Biochemist: The target is a bacterial NYN domain-containing protein: MKLFVIDGNNVYHAISAVRGAADQRRAFMDYLSGTNYFSAKKKATVVFDGSADESHTAGSVPFIKVIYSDQKKADDVIRKIVERESKKNRDRLVVISDDREVLLVAKESRVATMRNADFLKELRSVRDDNESLTLEQKERITEELRKVWG

The starting minibinder is: GEAELEREKQALLDRSMKLLRKHNNKNYAYELLMEFAAQMGEPDKNGKIPKEYVEEDDFEGFIEGFKEYAAKHGISEDSPKFKMGVALAEFLAD

Co-folded model of the target and the binder:
């Protein structure tokens, strides 16, 4: 069981397609969801700076929770998450960021880290392995399972 | 008749689940399960509807709530409909 604690604003700036998007938070969530990397055994919490009222996110997506820092800094929210979760099971946690202060938070709690480039490389390798259903196959599966459901 | 329709639905389920598992496409399976869970609006003994379990990534809770829903609505646990809901949830839980 793994929990990825993702410094959302810091990480999505490393993805040019997301950085250039009109709704960067939504684009980042769509990017993560489209990788098929996350599962019941590999969950994530993404922390964004700012308020949920400024977001187009429709809430959680599969296996990925979103937390907004509101009036606090994302670093402080990440610190609380890391301190709480590391008491439960330190070995399950991985903090994702290139921000020095966030990496220091993880180090202080003896929690594993992964830099943005390494994380994105891992996501791309899984994405390539899982992109084998064609649009036609997806449409056929949808039609057939809707018939089964009734 | 009805027995032939059930066999046809079972065949559709088996083929579709084989493809989903072969390609490990969990996000697509999640979208399908969420679509079907959204059609079940009655709370179970815990006060939760099936959609809530799926939103919380609690697929084992979904299965238990779906058993209760199925019993209330005359959905046999041997039916392709019931087997599909369980198969999708088990795939997502793995």
């Amino acid at each position: 069981m793994k929990l990825f604690v993702i410094d959302g604003n810091n990480v999505y700036h490393a993805i040019s397609a997301v950085r250039g998007a009109a709704d960067q938070r939504r684009a980042f969530m769509d990017y993560l969801s489209g990788t098929n990397y996350f599962s019941a055994k590999k969950k994530a919490t993404v922390v964004f700076d700012g308020s949920a009222d400024e977001s187009h996110t429709a809430g959680s997506v599969p296996f990925i929770k979103v937390i907004y820092s509101d009036q606090k800094k994302a670093d402080d929210v990440i610190r609380k998450i890391v301190e709480r979760e590391s008491k439960k099971n330190r070995d399950r946690l991985v903090v994702i960021s290139d921000d020095r202060e966030v990496l220091l938070v993880a180090k202080e709690s003896r929690v594993a880290t992964m830099r943005n480039a390494d994380f994105l490389k891992e996501l791309r390798s899984v994405r390539d392995d899982n992109e084998s259903l064609t649009l036609e196959q997806k449409e056929r599966i949808t039609e057939e399972l809707r018939k089964v459901w009734g | 008749g009805e027995a032939e329709l059930e066999r046809e639905k079972q065949a559709l389920l088996d083929r579709s689940m084989k493809l989903l598992r072969k390609h490990n496409n969990k996000n697509y399976a999640y979208e399908l399960l969420m679509e079907f869970a959204a059609q079940m609006g009655e709370p179970d003994k815990n006060g939760k509807i099936p959609k809530e379990y799926v939103e919380e990534d609690d697929f084992e809770g979904f299965i238990e709530g779906f058993k209760e829903y199925a019993a209330k609505h005359g959905i046999s646990e041997d039916s392709p409909k019931f087997k599909m809901g369980v198969a999708l949830a088990e795939f997502l839980a793995d």

Structural biologist: All the structures and binding outcomes we discuss are computed, and none is measured.

Biochemist: What happens with L13F and Y30L in the binder?

Structural biologist: L13, in helix 1, only grazes target L145 and V148, while Y30, in helix 2, rests against target P62. Predicted binding is weaker. No reliable pose emerges, so I cannot explain the loss or blame either mutation.

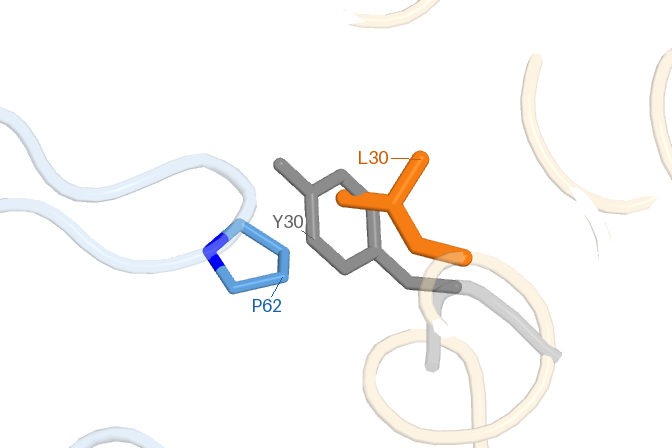
Y30L beside target P62, with the old side chain gray, the new one orange and target residues blue. Throughout, dashed lines are the polar contacts of just the one model drawn; some don't hold up in repeat predictions, and the text doesn't count them.

Biochemist: And L20A on its own?

Structural biologist: L20, in helix 1, lies against target I141. The predicted effect is negative, and the binder's placement becomes uncertain. Alanine is probably too short to cover that hydrophobic spot.

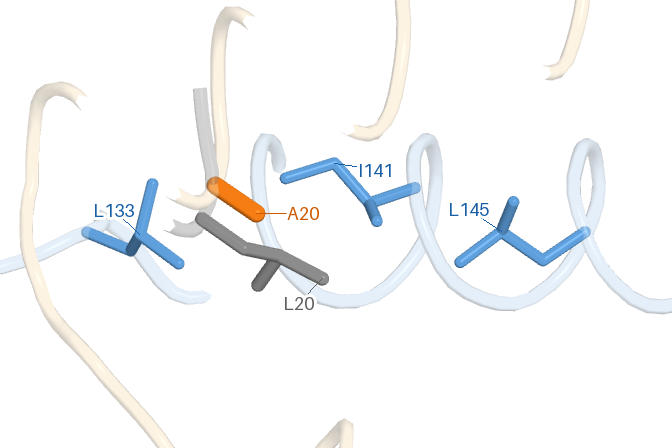
L20A with target L133, I141 and L145.

Biochemist: What about N27Q with E35D, both in helix 2?

Structural biologist: N27 hydrogen-bonds to target N36 and the S33 backbone, and E35 forms a salt bridge with target R146. This mutant is superior by the score and becomes the reference, the design we build on and compare against. Q27 touches target S33 and P62 and hydrogen-bonds to the P62 backbone, while binder Y30 gains target F63. D35 has no lasting contact. Glutamine's extra reach may outweigh the lost bridge, though neither mutation is isolated.

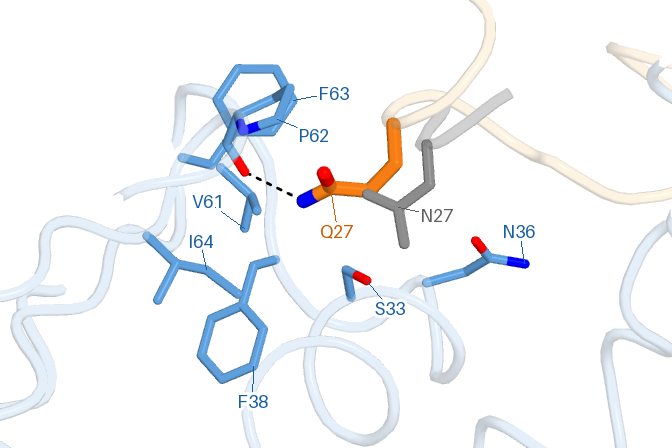
N27Q with target S33, N36, P62 and F63.

Biochemist: How does L32F fare?

Structural biologist: L32, in helix 2, sits against target T142. Predicted binding is essentially unchanged, so leucine stays. F32 meets target L145 instead, while binder F36 loses target R146, perhaps an even trade.

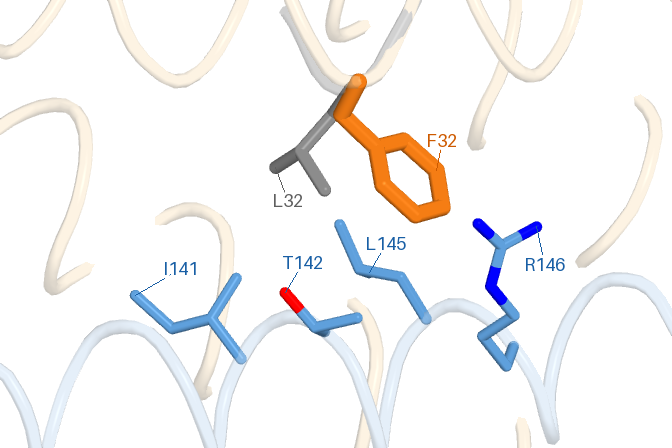
L32F with target I141, T142, L145 and R146.

Biochemist: And two lysines, N25K and Q27K?

Structural biologist: N25, in a loop, touches target L133, and Q27 engages target S33 and P62. Predicted binding is far weaker, with no dependable pose. Added positive charge near target K138 could contribute, as could losing glutamine's hydrogen bond.

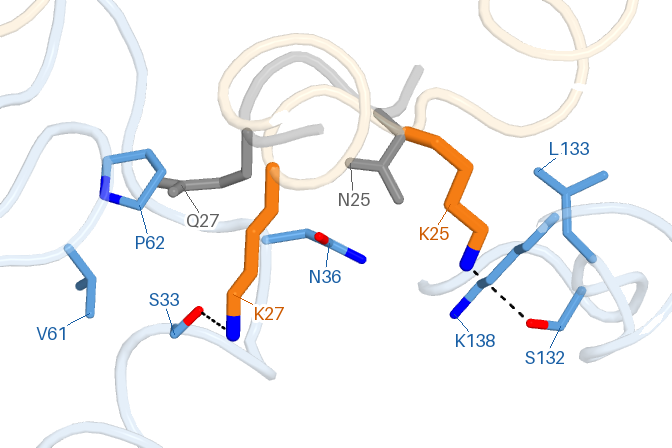
N25K and Q27K with target S33, P62, L133 and K138.

Biochemist: What do L12F and K81E do together?

Structural biologist: L12, in helix 1, contacts target E144 and K147. K81, in helix 5, lies along target W149 and hydrogen-bonds to its backbone. The pair is predicted to impair binding. F12 shifts to target R140 and I141, and binder R15 loses its salt bridge to target E144. E81 touches target L145, V148 and W149, but lacks the hydrogen bond and sits near target E144, where repulsion may unsettle the pose.

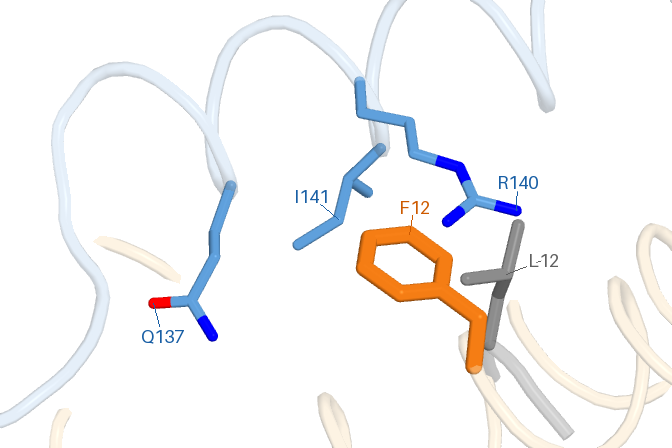
L12F with target Q137, R140 and I141, the old binder laid onto the new pose.

Biochemist: What about Q27L?

Structural biologist: Q27 touches target S33 and P62 and bonds to the latter's backbone. The mutant is inferior by the score. Leucine still meets target P62, but its side chain cannot hydrogen-bond, and binder Y30 loses target F63. That suggests glutamine's amide matters as well as its length.

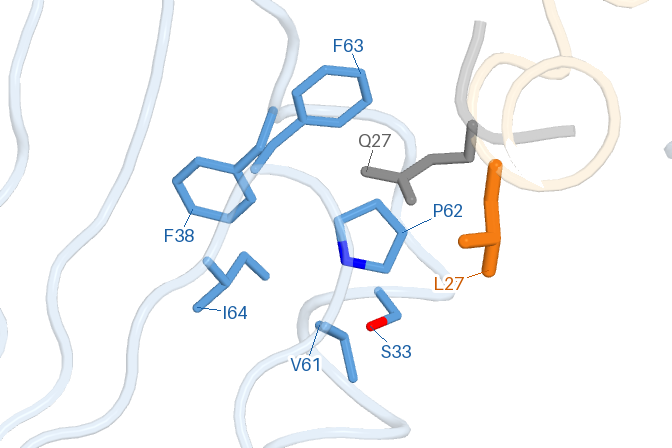
Q27L with target S33, P62 and F63.

Biochemist: And K81F with L92Y, both in helix 5?

Structural biologist: K81 holds target W149, whereas L92 just brushes target F63. The predicted effect is strongly negative, and the complex has no trustworthy arrangement. Phenylalanine cannot replace lysine's hydrogen bond, although the bulkier tyrosine may also be responsible.

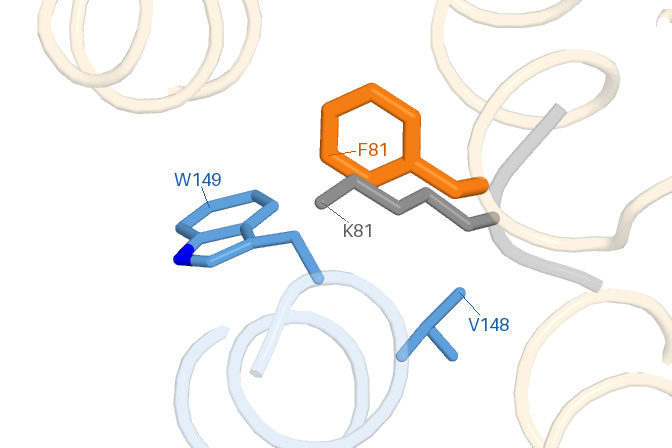
K81F with target V148 and W149.

Biochemist: What if K81E comes with L12R?

Structural biologist: The old contacts are again L12 with target E144 and K147, and K81 with target W149. This is predicted to weaken binding greatly. Without a credible pose I can only suggest that arginine suits the vicinity of target K147 poorly, compounding the loss of the binder's lysine.

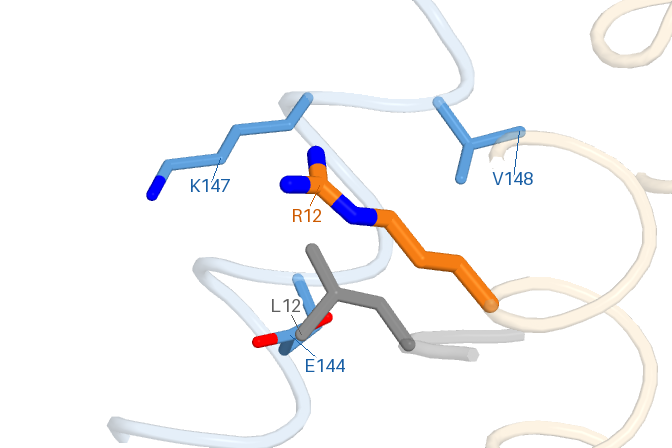
L12R with target E144, K147 and V148.

Biochemist: How about H23Y and F59L?

Structural biologist: H23, in helix 1, touches target E131 and L133, hydrogen-bonds to the E131 backbone, and uses its own backbone to bond to target N36. F59, in helix 4, skims target A40. Predicted binding is weaker. Y23 keeps the packing but neither hydrogen bond, while L59 remains marginal, so position 23 is the likelier cause.

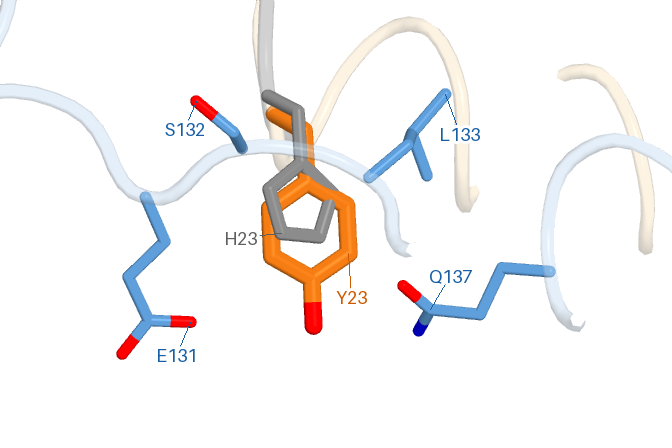
H23Y with target E131, S132, L133 and Q137.

Biochemist: And L12F alone?

Structural biologist: L12 rests on target E144 and K147. The mutation is predicted to strengthen binding and joins the reference. F12 keeps both partners, and its broader ring probably covers more of their aliphatic stems. This implicates K81E in the earlier loss with the two together.

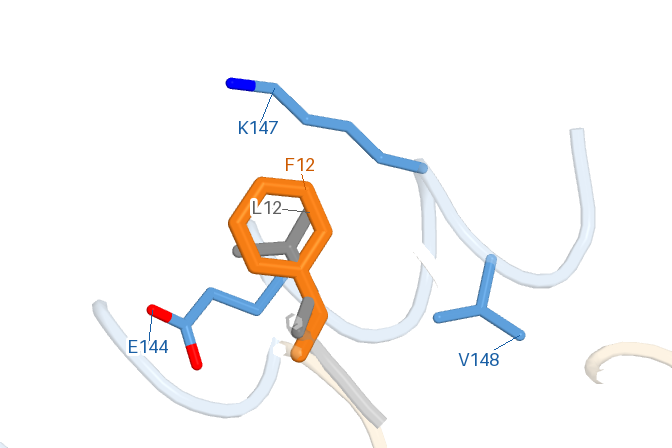
L12F with target E144, K147 and V148.

Biochemist: What does F36I do?

Structural biologist: F36, in helix 2, spans target L145, R146 and W149. The predicted effect is negative. I36 keeps target L145 and W149 but misses R146, and binder M84 loses target W149. The smaller, branched side chain seems to fill this patch less well.

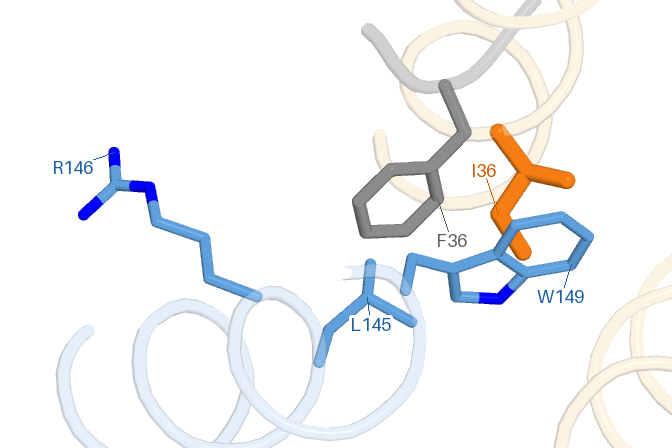
F36I with target L145, R146 and W149.

Biochemist: And Y28E with K81E?

Structural biologist: Y28, in helix 2, lies against target K138 and I141, hydrogen-bonding to target T142 and the K138 backbone. K81 engages target W149. The mutant is far inferior by the score and cannot be placed reliably. Two anchors are probably lost at once, and their shares cannot be separated.

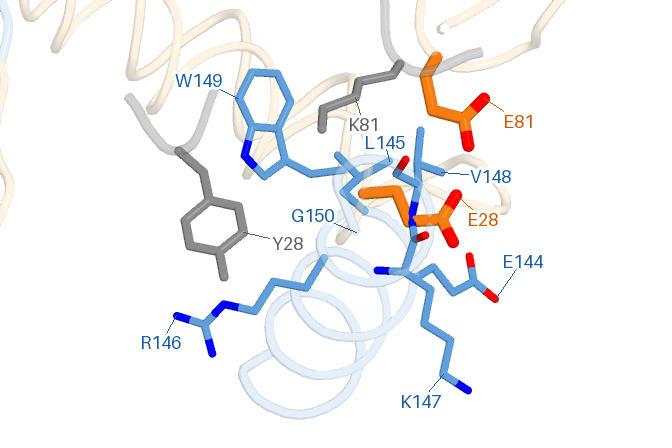
Y28E and K81E with target E144 through G150, the mutant laid onto the earlier design's pose.

Biochemist: What about N25E in the loop?

Structural biologist: N25 touches only target L133. Predicted binding is stronger, and this becomes the reference. E25 keeps that contact, forms a salt bridge with target K138, and hydrogen-bonds to target N36, S132 and the L133 backbone. Binder L19, N24 and K26 gain target L133, N130 and S39 respectively, though binder L20 loses target I141. The carboxylate appears to tie the loop into a cluster of hydrogen-bond donors.

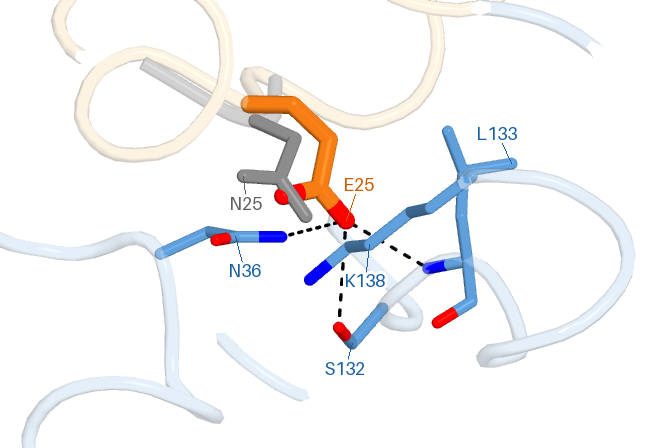
N25E with target N36, S132, L133 and K138.

Biochemist: And E25V at the same position?

Structural biologist: E25 links target N36, S132, L133 and K138. The mutation is predicted to impair binding severely. Valine retains only the packing against target L133, while binder L19 and N24 also lose contacts. This supports the polar network as the source of glutamate's advantage.

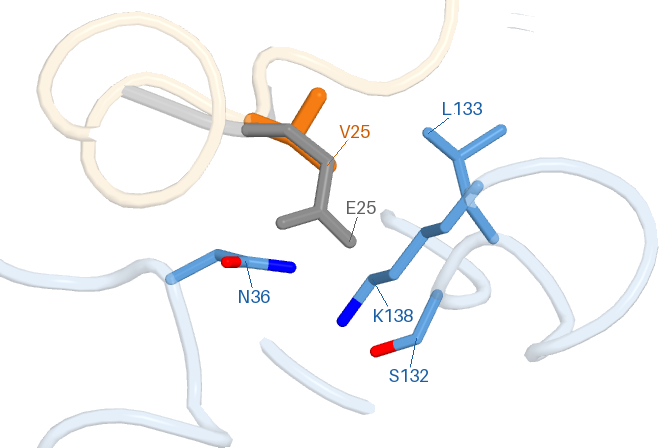
E25V with target N36, S132, L133 and K138.

Biochemist: How does R15K fare?

Structural biologist: R15, in helix 1, forms a salt bridge with target E144. The predicted effect is about neutral, so arginine stays. K15 lacks the bridge and sits near the like charge of target R140, while binder F12 loses target K147 and binder L19 loses target L133. The contacts do not explain why this costs so little.

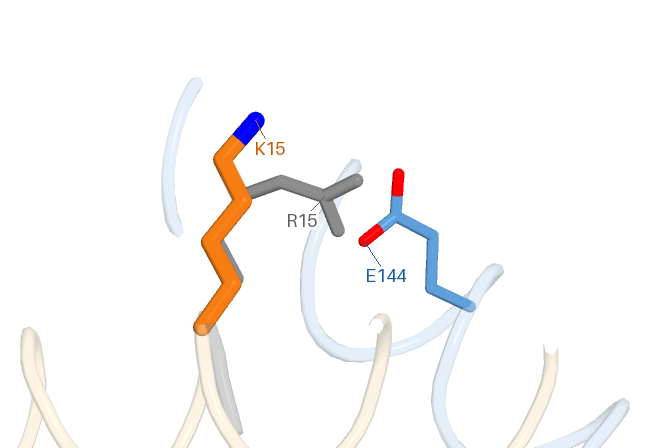
R15K with target E144.

Biochemist: Which design is best overall?

Structural biologist: The one carrying L12F, N25E, N27Q and E35D. Its predicted binding is far stronger than the starting design's, and its interface is modelled with confidence. Its sequence is: GEAELEREKQAFLDRSMKLLRKHNEKQYAYELLMDFAAQMGEPDKNGKIPKEYVEEDDFEGFIEGFKEYAAKHGISEDSPKFKMGVALAEFLAD

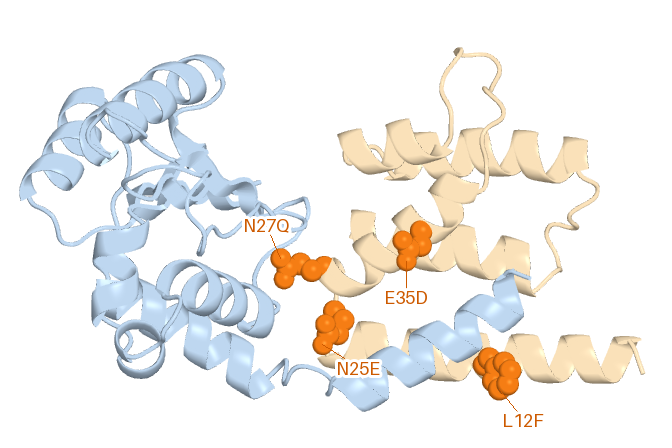
The whole final complex, with the target pale blue, the binder pale orange and side chains that differ from the start as orange spheres.

Biochemist: So what does this target want from a binder?

Structural biologist: The predictions favor broad hydrophobic cover of the target helix running from K138 to W149. That means phenylalanine at binder positions 12 and 36, M40, F66 and M84 around target W149, and leucine over alanine at binder position 20. Binder Y28 and K81 seem to anchor the two ends of that stretch, each combining packing with hydrogen bonding.

Around the binder's loop, the predictions favor polar partners: histidine at 23 for the target E131 backbone, glutamate at 25 for target N36, S132 and K138, and glutamine at 27 for the target P62 backbone, with binder Y30 alongside. The salt bridges from binder positions 15 and 35 appear dispensable.

They disfavor valine at 25, leucine at 27 and isoleucine at 36. Lysines at 25 and 27 and replacements of K81 also look worth avoiding, although that evidence comes only from paired mutations.